Designing a minibinder for an arabinanase-domain protein

The target is a protein from Gammaproteobacteria, annotated as containing an extracellular endo-alpha-(1->5)-L-arabinanase C-terminal domain. The sequence shown may be only one domain of it.

Target sequence: MKKLISLCVFAMVSNSVSAFESQDLNGIWCFYEQEGAGNTVEEKVTITLNDDGTYKWSDVFWKQDGTWSVADDKLIMSDVGSHKLVSVTADKVEMTRGSTMRMRKGACS

The site spans several strands and loops, mixing aromatic, aliphatic and charged side chains. The binder, a helical protein of 71 residues, meets it mainly through helices 1 and 3.

Starting design: SELEELFVERVRDDWHLFVGNDPENEPILEEIISKLREKIEKEGVRSMIDLYRDFMAKELPMIELAELLSQ

Nothing here is measured: all structures and outcomes come from a structure prediction model. Each trial modifies the running best, initially the starting design, and is compared with it.

Trial 1. Problem: The binder's loop residue Glu59 lies against target Arg97 and forms a salt bridge with it. Is E59M likely to make the binder stickier? Solution: No, it is predicted to be far less sticky. Met59 finds no lasting contact, and the backbone hydrogen bonds from binder Met56 and Ala57 to Arg97 disappear. A large hydrophobic side chain here may unsettle the end of helix 3.

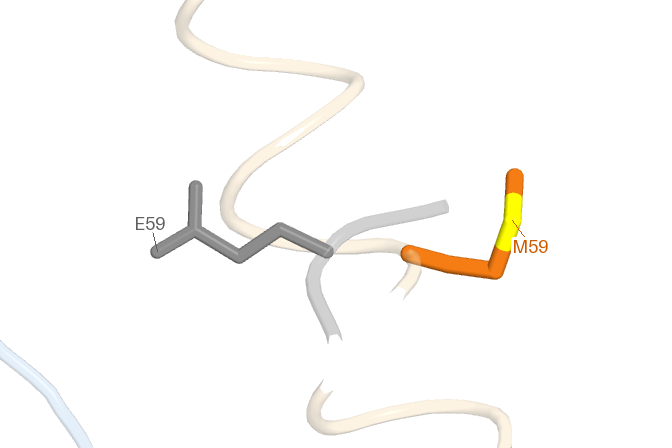
E59M, with the old binder overlaid on the new pose, the old side chain gray and the new orange; target residues, blue in other close-ups, are too distant to be drawn. Here and below, any dashes link polar atoms that lie close in one sampled model; the text goes by what most predictions agree on, which may be fewer bonds.

Trial 2. Problem: Binder Arg53, in helix 3, rests on target Trp62. Would R53I be a step backward? Solution: Yes, predicted binding worsens. Isoleucine still touches Trp62, but a short, branched side chain probably suits the ring less well than arginine's long chain and flat, charged tip.

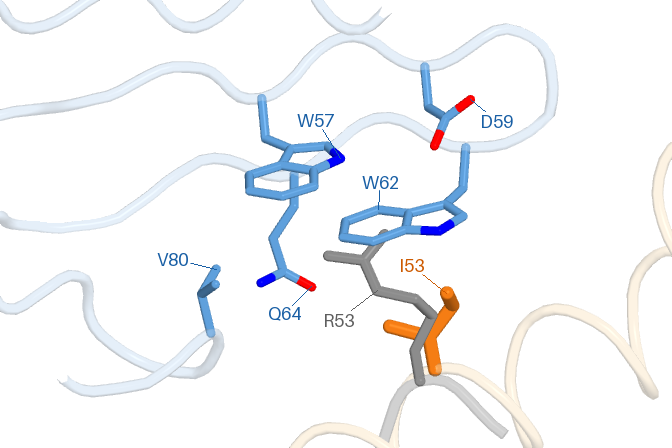
R53I beside target Trp57, Trp62, Gln64 and Val80.

Trial 3. Problem: Binder Phe18, in helix 1, covers target Gly98 and Ser99. Is F18G a favourable change? Solution: No, it is computed to be unfavourable. Glycine leaves that loop uncovered and only grazes target Ala37. Its flexibility may also loosen the helix.

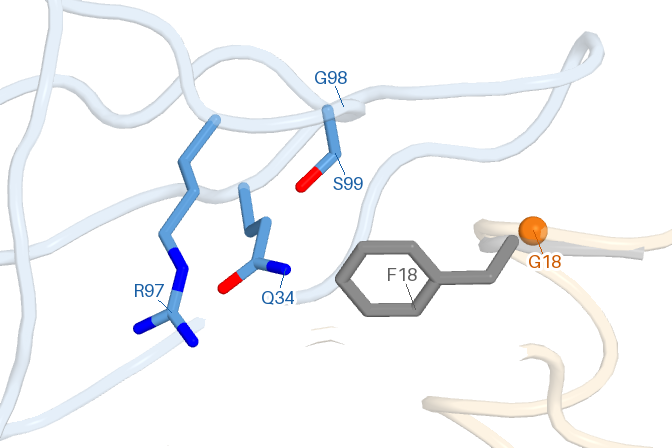
F18G near target Gln34, Arg97, Gly98 and Ser99.

Trial 4. Problem: Binder Asp13, in helix 1, sits against target Val41. Does D13Q weaken or strengthen binding? Solution: It strengthens predicted binding, and Gln13 joins the running best. The partner remains Val41. A longer, uncharged side chain plausibly suits this hydrophobic neighbour better, and it removes a negative charge from a site that includes target Glu43.

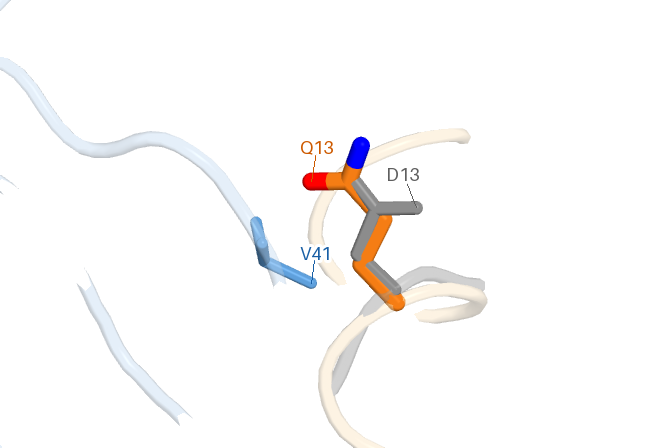
D13Q beside target Val41.

Trial 5. Problem: In binder helix 3, Ile49 touches target Phe61 and Trp62, while Ser47 and Asp54 have no regular partner. Do S47K, I49M and D54E together raise binding? Solution: They do in the model, and all three are carried forward. Met49 keeps the aromatic contacts and adds a backbone hydrogen bond to Trp62, while Lys47 and Glu54 stay free. Binder Arg53 gains target Trp57, as Leu3 and Phe7 ease off Phe61. Flexible methionine may fit the rings better, but no single replacement can be credited.

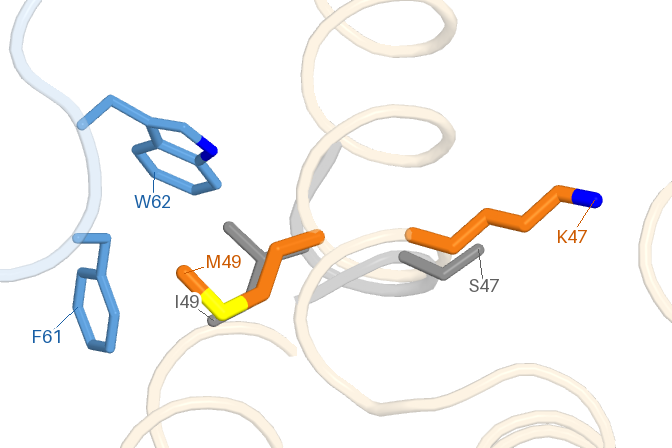
I49M and S47K, with target Phe61 and Trp62.

Trial 6. Problem: In binder helix 1, Leu6 rests on target Phe61, and Phe7 brushes Phe61 and Trp62. Binder Ala57 touches target Asp79 and Val80 and hydrogen-bonds to Arg97 through its backbone. Are L6R, F7H and A57V likely to make the binder stickier? Solution: No, likely much less sticky. Arg6 stays on Phe61, His7 has no lasting partner, and Val57 loses Asp79. Binder Met49 loses its hydrogen bond, Tyr52 leaves Trp62, and Arg53 leaves Trp57. Polar groups near the rings, or crowding at position 57, could be displacing helix 3.

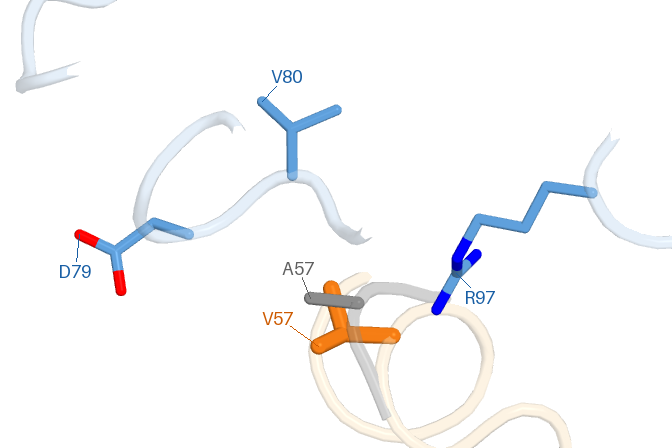
A57V with target Asp79, Val80 and Arg97.

Trial 7. Problem: Binder Leu17, in helix 1, nestles among target Gln34, Glu35, Asn39 and Val41. Binder Phe18 covers Gly98 and Ser99, and Glu59 pairs with Arg97. Would L17V, F18L and E59I be a step backward? Solution: Yes, predicted binding worsens sharply. Val17 loses Glu35 and Asn39, Leu18 only skims the target, and Ile59 disengages. Binder Asp14 nears the like-charged target Glu43. The backbone bonds to Arg97 vanish, as with E59M, suggesting that position 59 shares the blame.

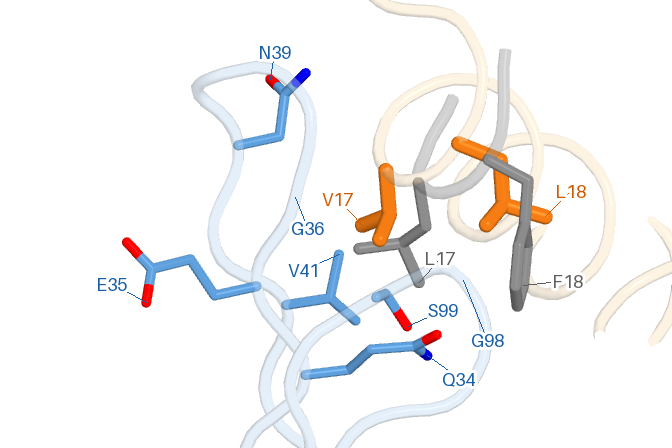
L17V and F18L with target Gln34, Glu35, Asn39, Val41, Gly98 and Ser99.

Trial 8. Problem: Binder Glu59 forms its salt bridge with target Arg97. Is E59G a favourable change? Solution: It is predicted to be neutral, so glutamate stays. Glycine hardly reaches Arg97, yet the neighbouring backbone bonds survive. The salt bridge therefore seems dispensable, and the trouble with methionine more likely comes from what it introduces into the loop.

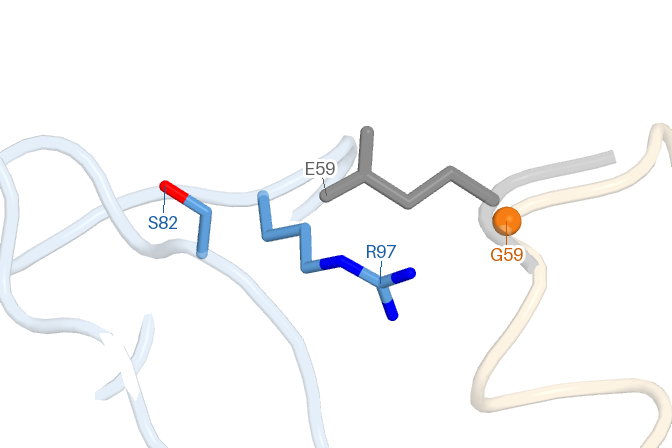
E59G near target Ser82 and Arg97.

Trial 9. Problem: Binder Ser34, in helix 2, has no regular target contact. Does S34E weaken or strengthen binding? Solution: Neither; computed binding is steady, and serine stays. Glutamate also finds no partner, so its charge probably matters little here.

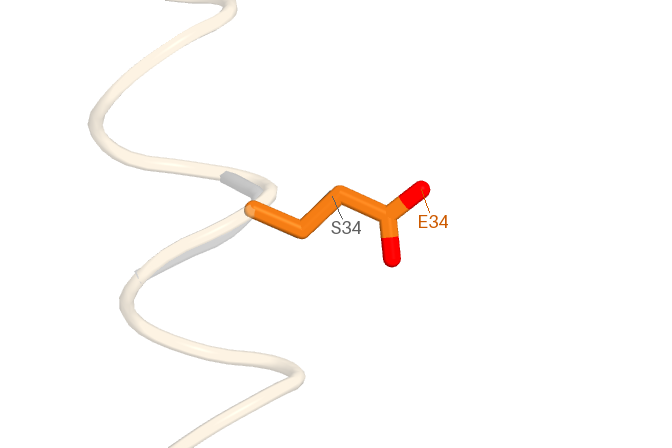
S34E, with no target residue near enough to be drawn.

Trial 10. Problem: The binder's loop residue Leu60 makes no lasting contact with the target. Does L60K raise binding? Solution: It doesn't; it lowers predicted binding. Lysine makes no lasting contact either, so the interface offers no explanation. Leucine may help support the binder's own loop.

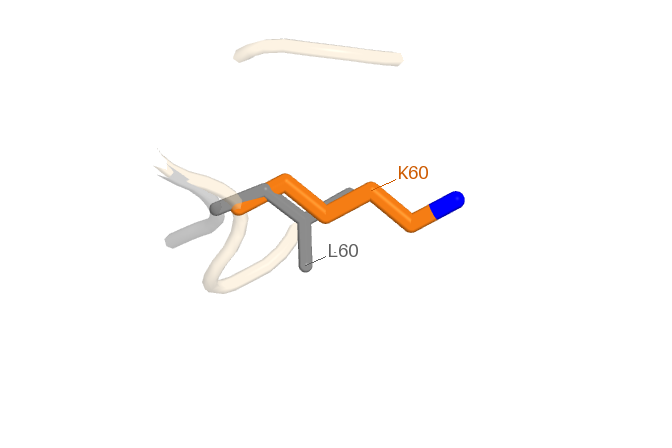
L60K, with no target residue within drawing range.

Trial 11. Problem: Binder Arg37 in helix 2 and Phe55 in helix 3 have no regular target partner, while Glu59 pairs with target Arg97. Are R37K, F55Y and E59G likely to make the binder stickier? Solution: No, binding is likely unchanged, and none is kept. Lys37 and Tyr55 stay free, Gly59 grazes Arg97, and binder Phe7 settles onto target Trp62. Again the salt bridge appears optional.

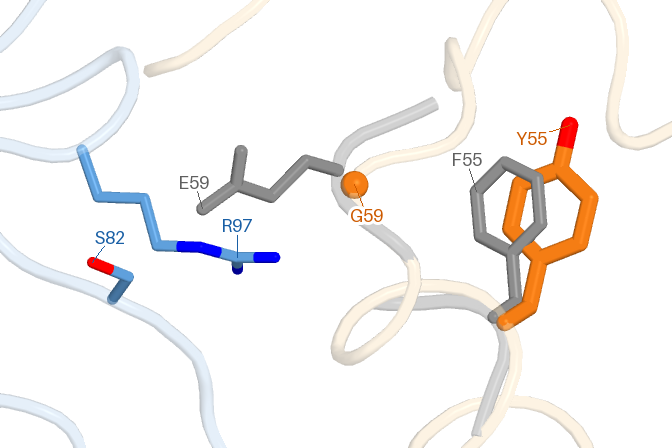
E59G and F55Y, with target Ser82 and Arg97.

Trial 12. Problem: Binder Phe55 lies outside the direct interface. Would F55Y alone be a step backward? Solution: Yes, modelled binding worsens. Tyrosine has no target partner, although binder Asp50 gains a hydrogen bond to target Trp62. The contacts do not explain the decline, and the accompanying replacements in trial 11 may have masked it.

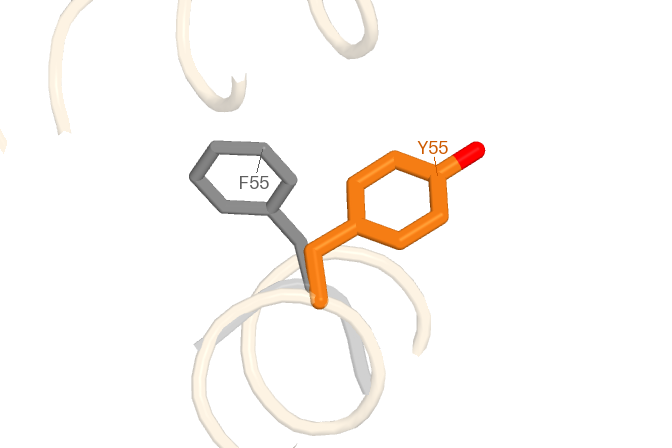
F55Y, with no target residue close enough to appear.

Trial 13. Problem: Binder Leu6 rests on target Phe61. Binder Arg53 lies against target Trp57 and Trp62 and hydrogen-bonds to Gln64, while binder Ala57 meets Asp79, Val80 and Arg97. Are L6I, R53M and A57M favourable together? Solution: No, they are predicted to be highly unfavourable. The model cannot place the binder reliably, so new contacts are unknown. Losing arginine's polar tip or crowding position 57 could contribute.

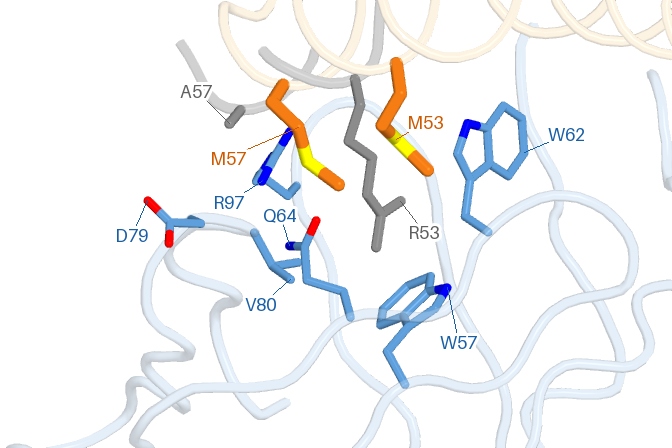
A57M and R53M with target Trp57, Trp62, Gln64, Asp79, Val80 and Arg97.

Trial 14. Problem: Binder Asp50, in helix 3, only brushes target Trp62. Does D50N weaken or strengthen binding? Solution: Neither; predicted binding holds steady, and aspartate stays. Asparagine makes the same faint contact, suggesting that the charge is unimportant.

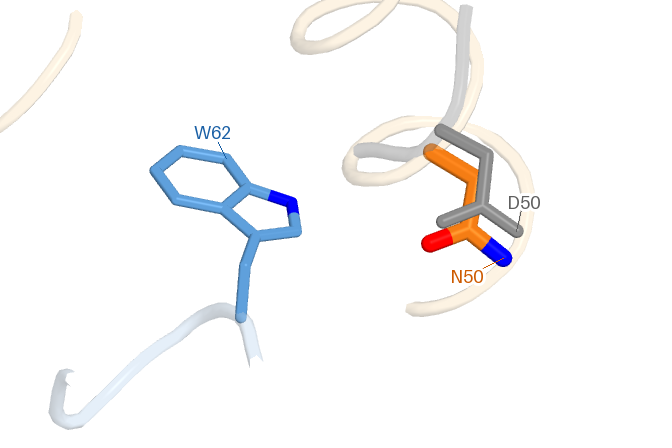
D50N beside target Trp62.

Trial 15. Problem: In binder helix 1, Leu6 touches target Phe61, His16 makes a backbone hydrogen bond to Asn39, and Phe18 covers Gly98 and Ser99. Do L6F, H16F and F18P raise binding? Solution: They don't; they greatly lower predicted binding, leaving no trustworthy pose. Proline could disrupt the helix and the added rings could crowd the interface, but these effects cannot be separated.

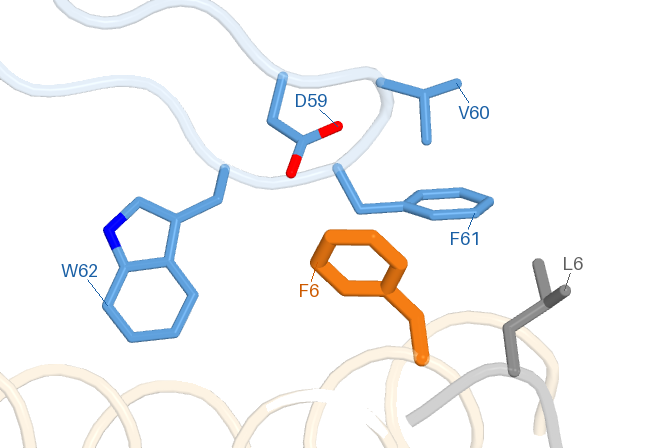
L6F near target Asp59, Val60, Phe61 and Trp62.

Trial 16. Problem: Binder Lys58, at the end of helix 3, grazes target Arg97. Is K58I likely to make the binder stickier? Solution: No, likely less sticky. Isoleucine also grazes Arg97, and binder Asp50 gains a hydrogen bond to target Trp62. These contacts leave the decline unexplained, though a branched side chain may suit the helix end poorly.

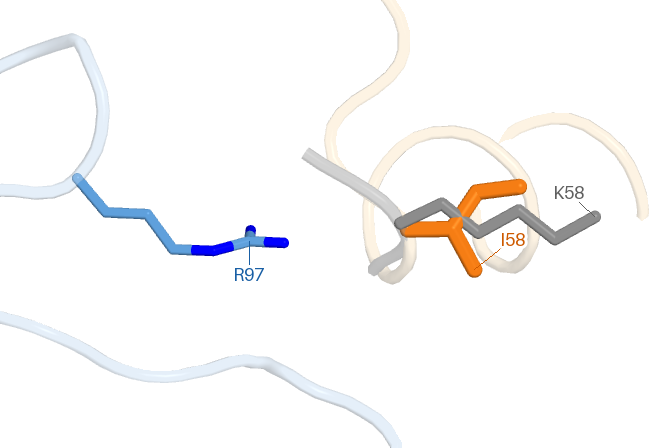
K58I near target Arg97.

Trial 17. Problem: Binder Arg37, and Met62 in helix 4, lack regular target contacts, while Glu59 pairs with target Arg97. Would R37K, E59G and M62F be a step backward? Solution: No, the prediction is more like standing still, and none is kept. Lys37 and Phe62 remain free, and Gly59 skims Arg97. Binder Leu3 meets target Phe61 and Phe7 meets Trp62, without evident benefit.

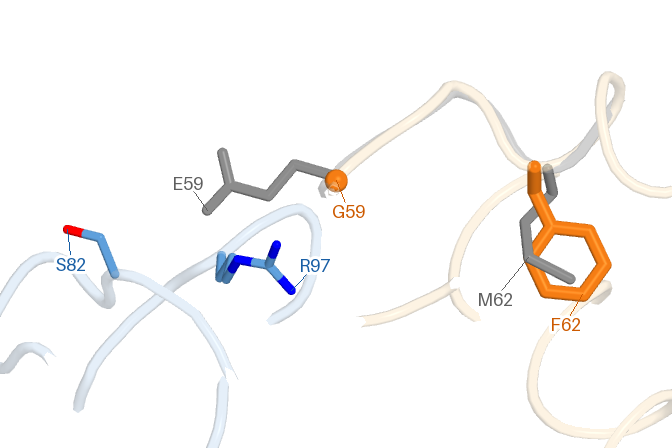
E59G and M62F, with target Ser82 and Arg97.

Trial 18. Problem: Binder Gln13 touches target Val41, Phe18 covers Gly98 and Ser99, and Met56 hydrogen-bonds to Arg97 through its backbone. Are Q13I, F18A and M56Q favourable together? Solution: They are predicted to be neutral and are not kept. Ile13 holds Val41, Ala18 grazes Ala37, and Gln56 only brushes Trp62, Val80 and Arg97. Binder Ala57 loses its bond to Arg97, and Glu59 trades its salt bridge for hydrogen bonds to target Ser82. Those bonds, or hydrophobic isoleucine against Val41, may offset the losses.

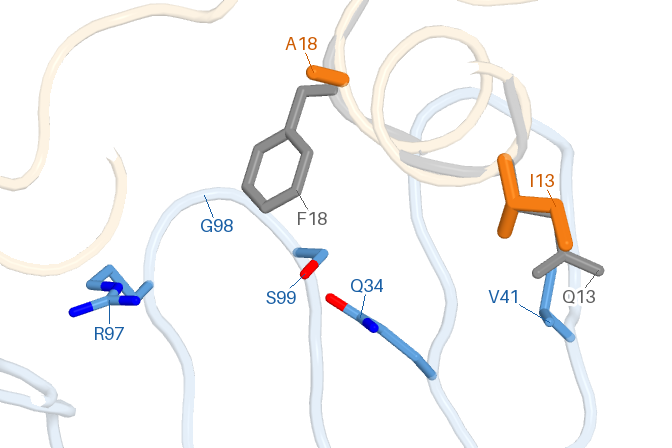
F18A and Q13I with target Gln34, Val41, Arg97, Gly98 and Ser99.

The overall best is the design from trial 5, carrying D13Q, S47K, I49M and D54E. It is predicted to bind far better than the start, with a confidently modelled interface.

Final design: SELEELFVERVRQDWHLFVGNDPENEPILEEIISKLREKIEKEGVRKMMDLYREFMAKELPMIELAELLSQ

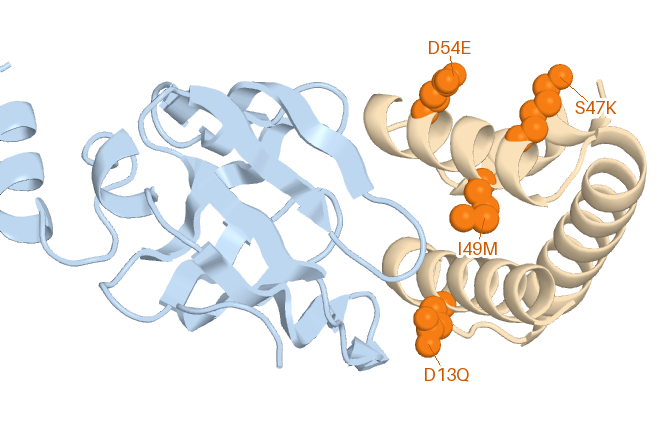
The final complex, with the target pale blue, the binder pale orange and side chains that differ from the start shown as orange spheres.

The predictions favor a binder that covers the target's aromatic patch, with Leu6 and Met49 on Phe61, and Met49, Tyr52 and a long, polar-tipped Arg53 on Trp62. Binder Arg10 also lies on Phe61 and pairs with target Glu43. Further along helix 1, they favor uncharged glutamine over aspartate at position 13 against target Val41, leucine at 17 among the strands, and phenylalanine over glycine at 18. Binder His16 and Asn21 supply hydrogen bonds to target Asn39.

Near target Arg97, the predictions favor small Ala57, a well-placed backbone at binder positions 56 and 57, and glutamate or glycine at 59. They argue against bulky hydrophobic residues at 59, isoleucine at 53 or 58, and lysine at 60 or tyrosine alone at 55, even though those last two positions lie outside the direct interface. Larger residues at 57 and proline at 18 also look risky, although both appear only in combinations.